The target is the transcription factor Pcc1 from a Candidatus Lokiarchaeota archaeon, possibly a single domain of it: MSEISNYTIESRVKFNFSTSKLCNLSYNSFSPEMRDLDTKRSKTTMEKRDNSLIFTIQATDITAFRASVNDLIMFGKIIDDCMEIINNP

Our starting binder is a nanobody: QVQLVESGGALVQPGGSLRLSCAASGFTGPPLAARWYRQAPGKEREWVAGMFLKINRPSYEDSVKGRFTISRDDARNTVYLQMNSLKPEDTAVYYCNVISDREYWGQGTQVTVSS

Modelled complex:
């Protein structure tokens, strides 16, 4: 994994879950794929805390940051789909 | 009942190619993600490739990038792993993993890369 040096933008995004089961399922669903998000200009990390997933984006410029935010929004859509399937079987 | 059936494993020479298939059935809603894992004798199961099915976004473990391609055929409800430039270290049982309301696993298909 490459480490971002000289980044100028850092952002944290927190997804809160109503249950630990859904949080754990979501964490496990994204965990291996997180390795493949990093670029030379942006790094995204994920940690699980209580019933939340916390994503930290570190980027060298606004263009790289925007790309990483778009990735995170797509993950949010997938989490919403997962919650919808579980809650509406 | 949800079922995942892998196929396509074979004995192949180094440098050869194989395409693995994972046929899925019995899902009540659309799956979210599909993945391939592998387990060599005496080793822990390791992630090889994955895809978020709704957005068609693949990802790969570093040692297979450029050689393996994950893809899918929605009409057949099947996910594929195209494996090119195979090496002896790719020898393993390959498992399909699908994420939906929970995690589902197939039974595995053996890939052997040997002279």

The site is mostly helical. One stretch of the target presents S29, P32 and the acidic E33 and D36, while another offers the nonpolar M74, F75 and I78, followed by D81 and C82. Numbering runs sequentially along each chain, without an antibody scheme.

All structures and binding effects here are computed, not measured. Each step mutates the parent sequence, meaning the best design so far.

## Step 1: L32→K

We begin in CDR1, where L32 rests against the target's D81 and C82. Lysine comes out behind in the prediction, with no reliable pose. Although an aspartate is nearby, this spot probably prefers a nonpolar side chain.

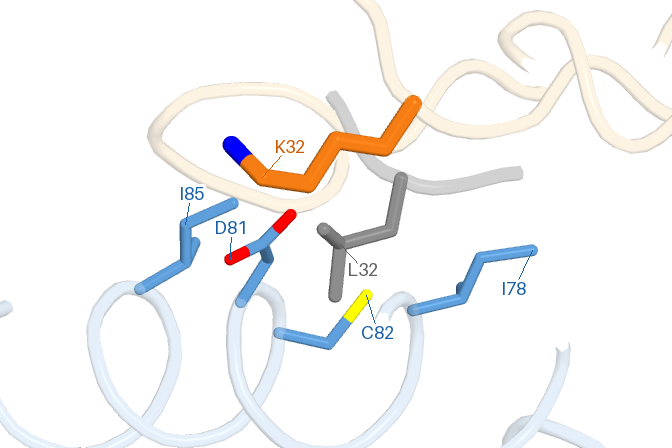
L32→K near target D81 and C82, with the old side chain gray, the new one orange and target residues blue. Only one of the repeated predictions is pictured each time, with dashes for its possible hydrogen bonds; a bond that most other predictions lack is treated as absent in the text.

## Step 2: R102→K

In CDR3, R102 only grazes the target's L25. The prediction is essentially level. Lysine grazes the same residue and keeps the charge, so we leave the parent sequence alone.

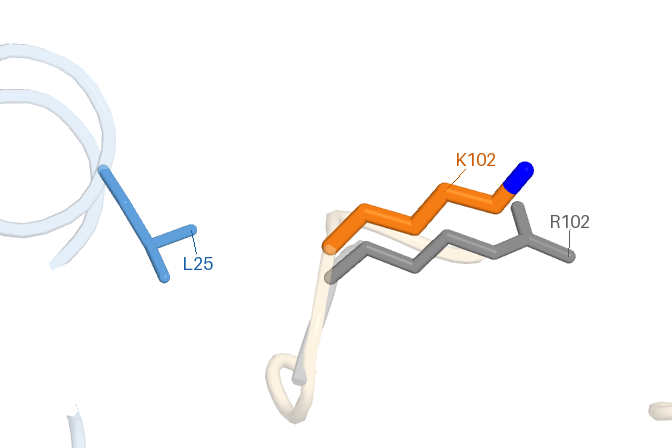
R102→K beside target L25.

## Step 3: G29→N + L32→I

Back in CDR1, G29 has no lasting contact, and L32 lies on the target's D81 and C82. The pair comes out ahead in the prediction, and we keep both mutations.

N29 now meets the target's I85, while I32 adds L25 and I85 to leucine's contacts. Broader coverage of this nonpolar patch may help, though this step cannot divide the credit.

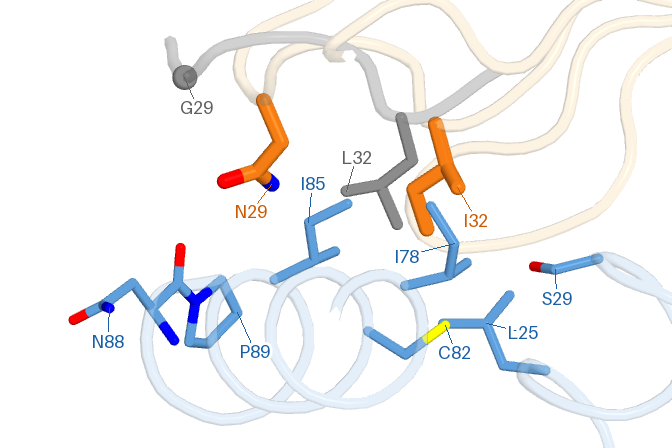
G29→N + L32→I with target L25, C82 and I85.

## Step 4: F52→K

F52, in CDR2, nestles among the target's S29, F30, E33, F75 and I78. With lysine, the prediction falls far behind, and the model cannot place the binder with confidence. We have probably traded a well-fitting ring for a charge that is costly to bury.

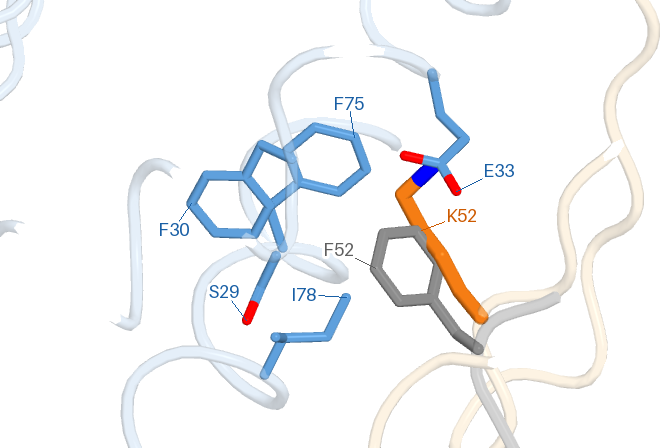
F52→K among target F30, E33, F75 and I78.

## Step 5: I32→L + I55→P

I32 covers the target's L25, D81, C82 and I85, and I55 in CDR2 touches M74. This variant comes out behind in the prediction.

Proline still touches M74, but leucine misses L25, and framework W47 loses the target's E33. Either mutation could be responsible.

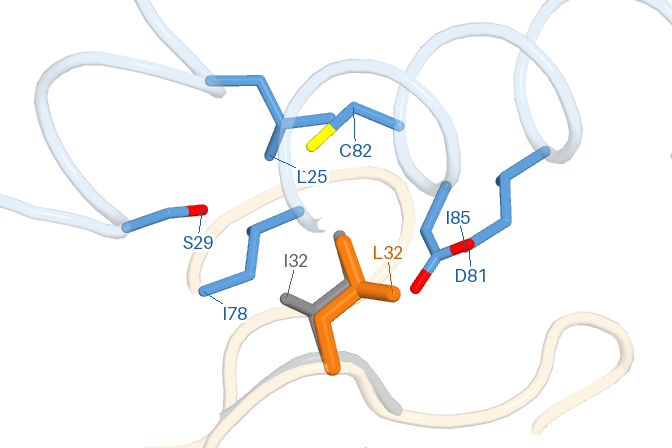
I32→L with target L25, D81, C82 and I85.

## Step 6: R35→D

The binder's R35, in CDR1, hydrogen-bonds to the backbone of target N28 and S29, leans on P32 and forms a salt bridge with E33. Aspartate lands far behind in the prediction, without a trustworthy pose. It cannot donate those hydrogen bonds, and it probably repels E33.

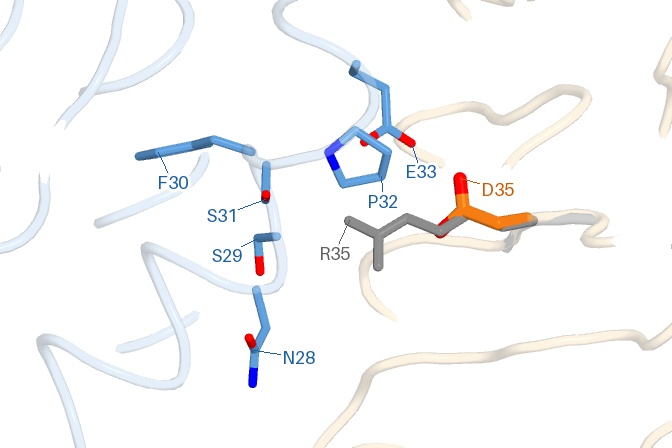
R35→D overlaid on the parent's pose, near target N28, S29 and E33.

## Step 7: I32→P

We return to I32, against the target's L25, D81, C82 and I85. Proline roughly ties in the prediction, so isoleucine stays.

The ring keeps all those contacts except L25. Elsewhere, binder I99 gains the target's S29, F52 loses it, and binder R35 lets go of N28 and P32. A compact nonpolar residue seems acceptable here.

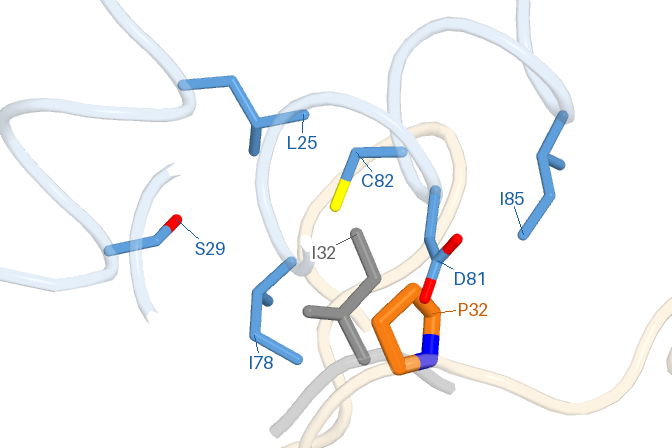
I32→P with target D81, C82 and I85.

## Step 8: G50→Y

G50, in CDR2, just brushes the target's E33. Tyrosine puts the design far behind in the prediction, and no dependable pose emerges. Glycine has no side chain, so its light contact may conceal a space too tight for a ring.

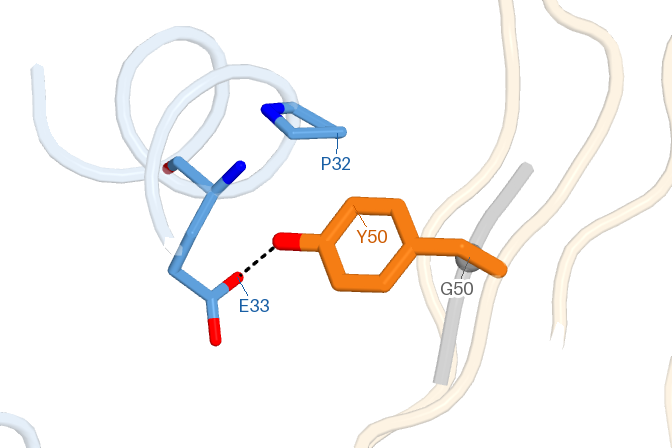
G50→Y near target P32 and E33.

## Step 9: R35→V + I99→T

Binder R35 engages the target's N28, S29, P32 and E33, while I99 in CDR3 skims L25, N28 and S29. The prediction has this pair far behind, with its placement uncertain. Valine cannot replace arginine's polar bonds, which is a plausible cause, but threonine may contribute.

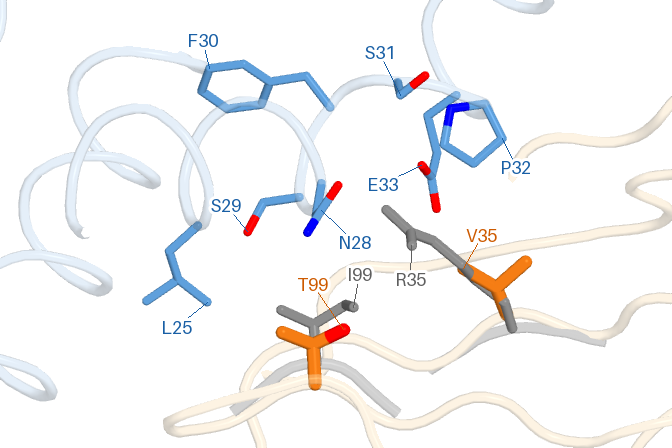
R35→V + I99→T overlaid on the parent's pose, near target N28, S29 and E33.

## Step 10: A33→T

A33, in CDR1, makes no consistent contact with the target. Threonine comes out ahead in the prediction and joins the parent sequence.

It hydrogen-bonds to the backbone of target S29, although F52 loses its contact with that residue. A small polar side chain apparently takes up a bond that alanine leaves unused.

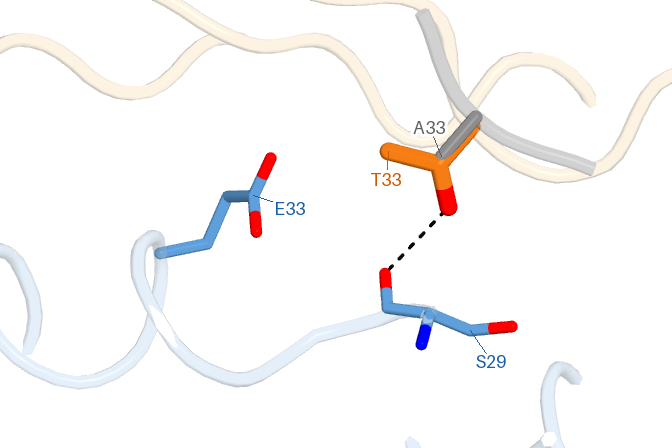
A33→T beside target S29 and E33.

## Step 11: R57→N + S100→A

R57, in CDR2, forms a salt bridge with the target's D71 and touches M74. S100, in CDR3, lightly meets L25 and I85. Together the mutations come out ahead in the prediction, and both carry forward.

N57 keeps M74 but gives up the salt bridge, and A100 touches as lightly as serine. These contacts don't explain the gain, but the bridge appears dispensable.

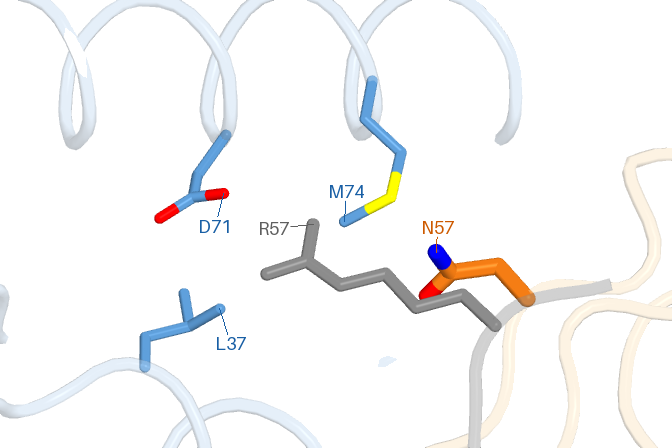
R57→N near target D71 and M74.

## Step 12: I32→L

In the current parent sequence, I32 sits on the target's D81, C82 and I85. Restoring leucine, this time alone, leaves us far behind in the prediction.

Leucine keeps those contacts and even adds L25, while binder I99 loses the target's S29. So touching more residues is no guarantee. Shape may matter: isoleucine and proline both carry their bulk closer to the backbone than leucine does.

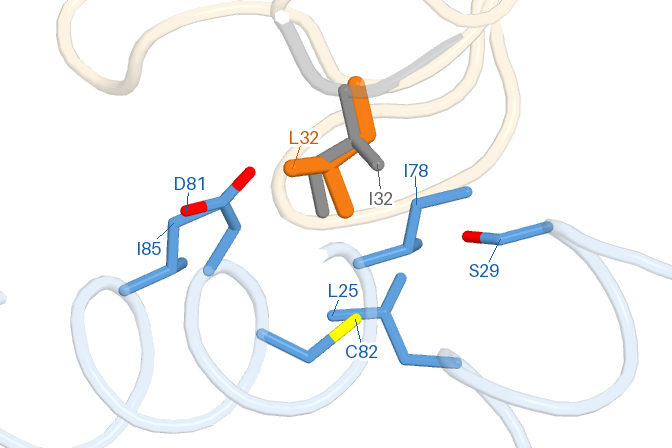
I32→L with target L25, D81, C82 and I85.

## Step 13: F52→L + I99→L

F52 now contacts the target's F30, E33, M74, F75 and I78, and I99 rests on S29. The two leucines finish far behind in the prediction, with no convincing pose. Nonpolar character alone may not replace the flat aromatic ring, though we cannot separate that from the change at 99.

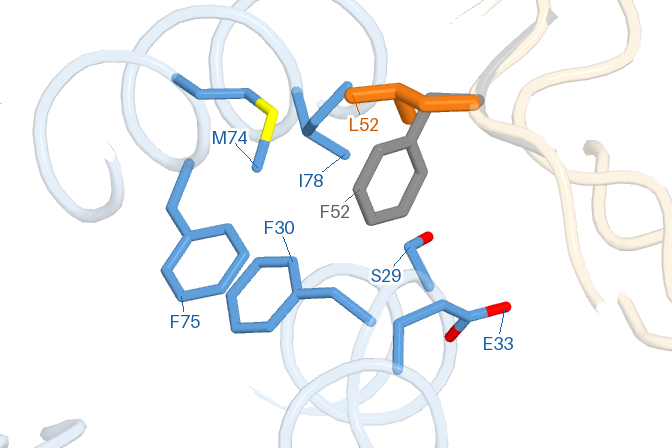
F52→L overlaid on the parent's pose, among target F30, F75 and I78.

## Step 14: S59→F

S59, in CDR2, lies against the target's E33 and D36. The prediction puts phenylalanine ahead, and it enters the parent sequence.

The ring retains both contacts and reaches the target's M74. It probably extends the nonpolar packing that F52 and I55 already make around that methionine.

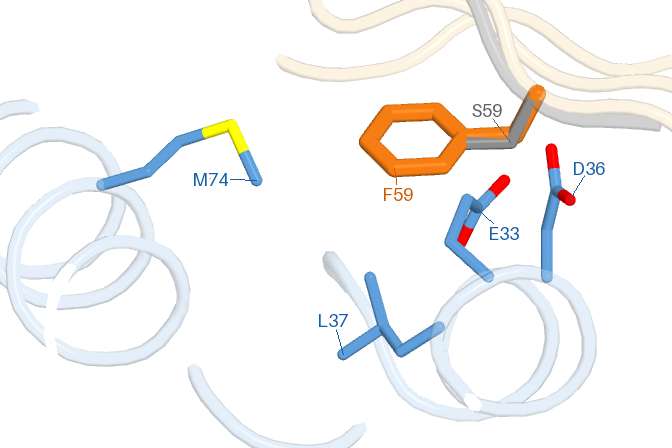
S59→F with target E33, D36 and M74.

## Step 15: G50→R

Again we take G50, in faint contact with the target's E33. Arginine comes out far behind in the prediction and yields no credible pose. A salt bridge might seem available, but as with tyrosine, there is probably too little room.

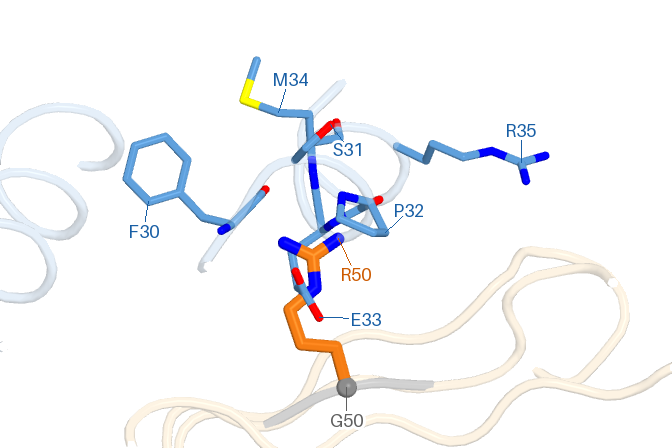
G50→R overlaid on the parent's pose, near target P32 and E33.

## Step 16: R35→V + F59→T

Binder R35 holds the target's N28, S29, P32 and E33, and F59 spans E33, D36 and M74. In the prediction, this combination drops far behind, its pose unresolved. It removes both the polar bonds and the ring, and either loss could matter.

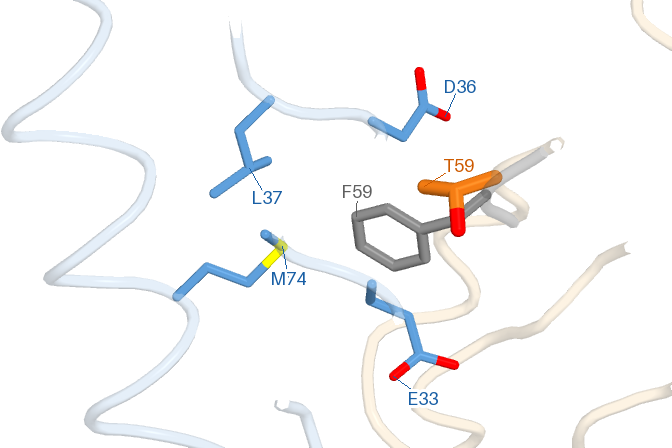
F59→T overlaid on the parent's pose, near target E33, D36 and M74.

## Step 17: R35→M + G50→N

Both binder residues meet the target's E33, R35 through its salt bridge and G50 only marginally. The variant trails far behind in the prediction, with no reliable placement. Methionine offers length without charge, and asparagine may crowd position 50, but their effects are entangled.

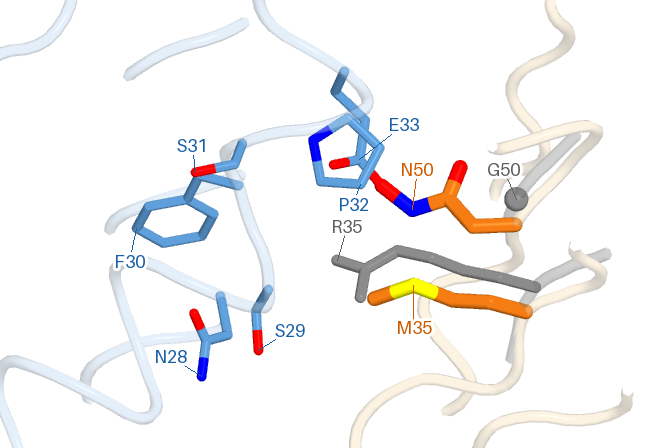
R35→M + G50→N near target S29, P32 and E33.

## Step 18: R35→G + I99→Y

Binder R35 bonds to the target's N28, S29 and E33, and I99 packs against N28 and S29. This pair comes out far behind in the prediction, and the pose is again uncertain. Losing arginine's bonds would fit every replacement at 35, though tyrosine's bulk could also interfere.

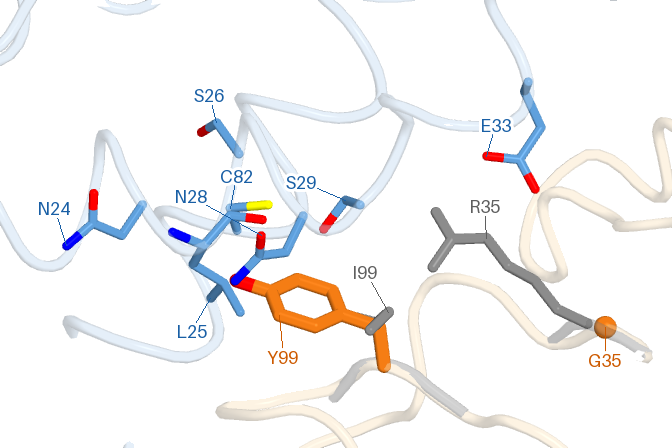
R35→G + I99→Y overlaid on the parent's pose, near target N28, S29 and E33.

## The resulting design

Our best design is the one from step 14: QVQLVESGGALVQPGGSLRLSCAASGFTNPPITARWYRQAPGKEREWVAGMFLKINNPFYEDSVKGRFTISRDDARNTVYLQMNSLKPEDTAVYYCNVIADREYWGQGTQVTVSS

It carries G29→N + L32→I + A33→T + R57→N + S59→F + S100→A. It comes out far ahead of the start in the prediction, with a confidently modelled interface.

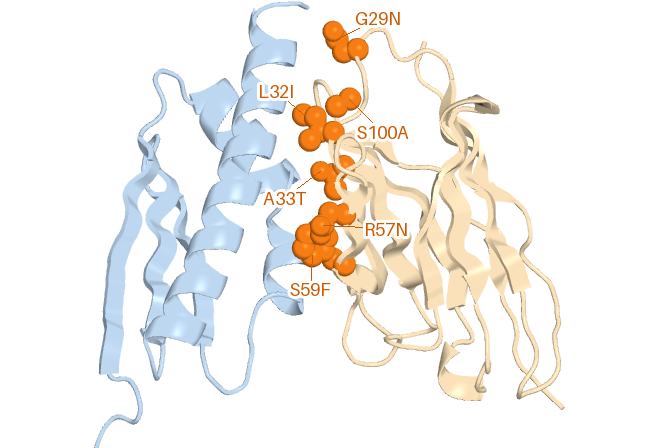
The final complex, with the target pale blue, the binder pale orange and side chains that differ from the start as orange spheres.

So what does this target want? Around its N28, S29 and E33, the predictions favor arginine at binder position 35, supplying hydrogen bonds and positive charge, with threonine at 33 also bonding to the target's backbone.

On the nonpolar surface, they favor phenylalanine at binder position 52, against target F30, F75 and I78, and another at 59, reaching M74. Binder position 32 suits a compact nonpolar residue, isoleucine or proline, against target C82 and I85. The modelled salt bridges from binder K54, E61 and K65 to target D81, R35 and D36, respectively, remain untested.

The predictions argue against lysine at binder positions 32 and 52, leucine at 32, and any of the tested replacements for arginine at 35. They also favor keeping glycine at 50, where a large side chain probably has nowhere to go.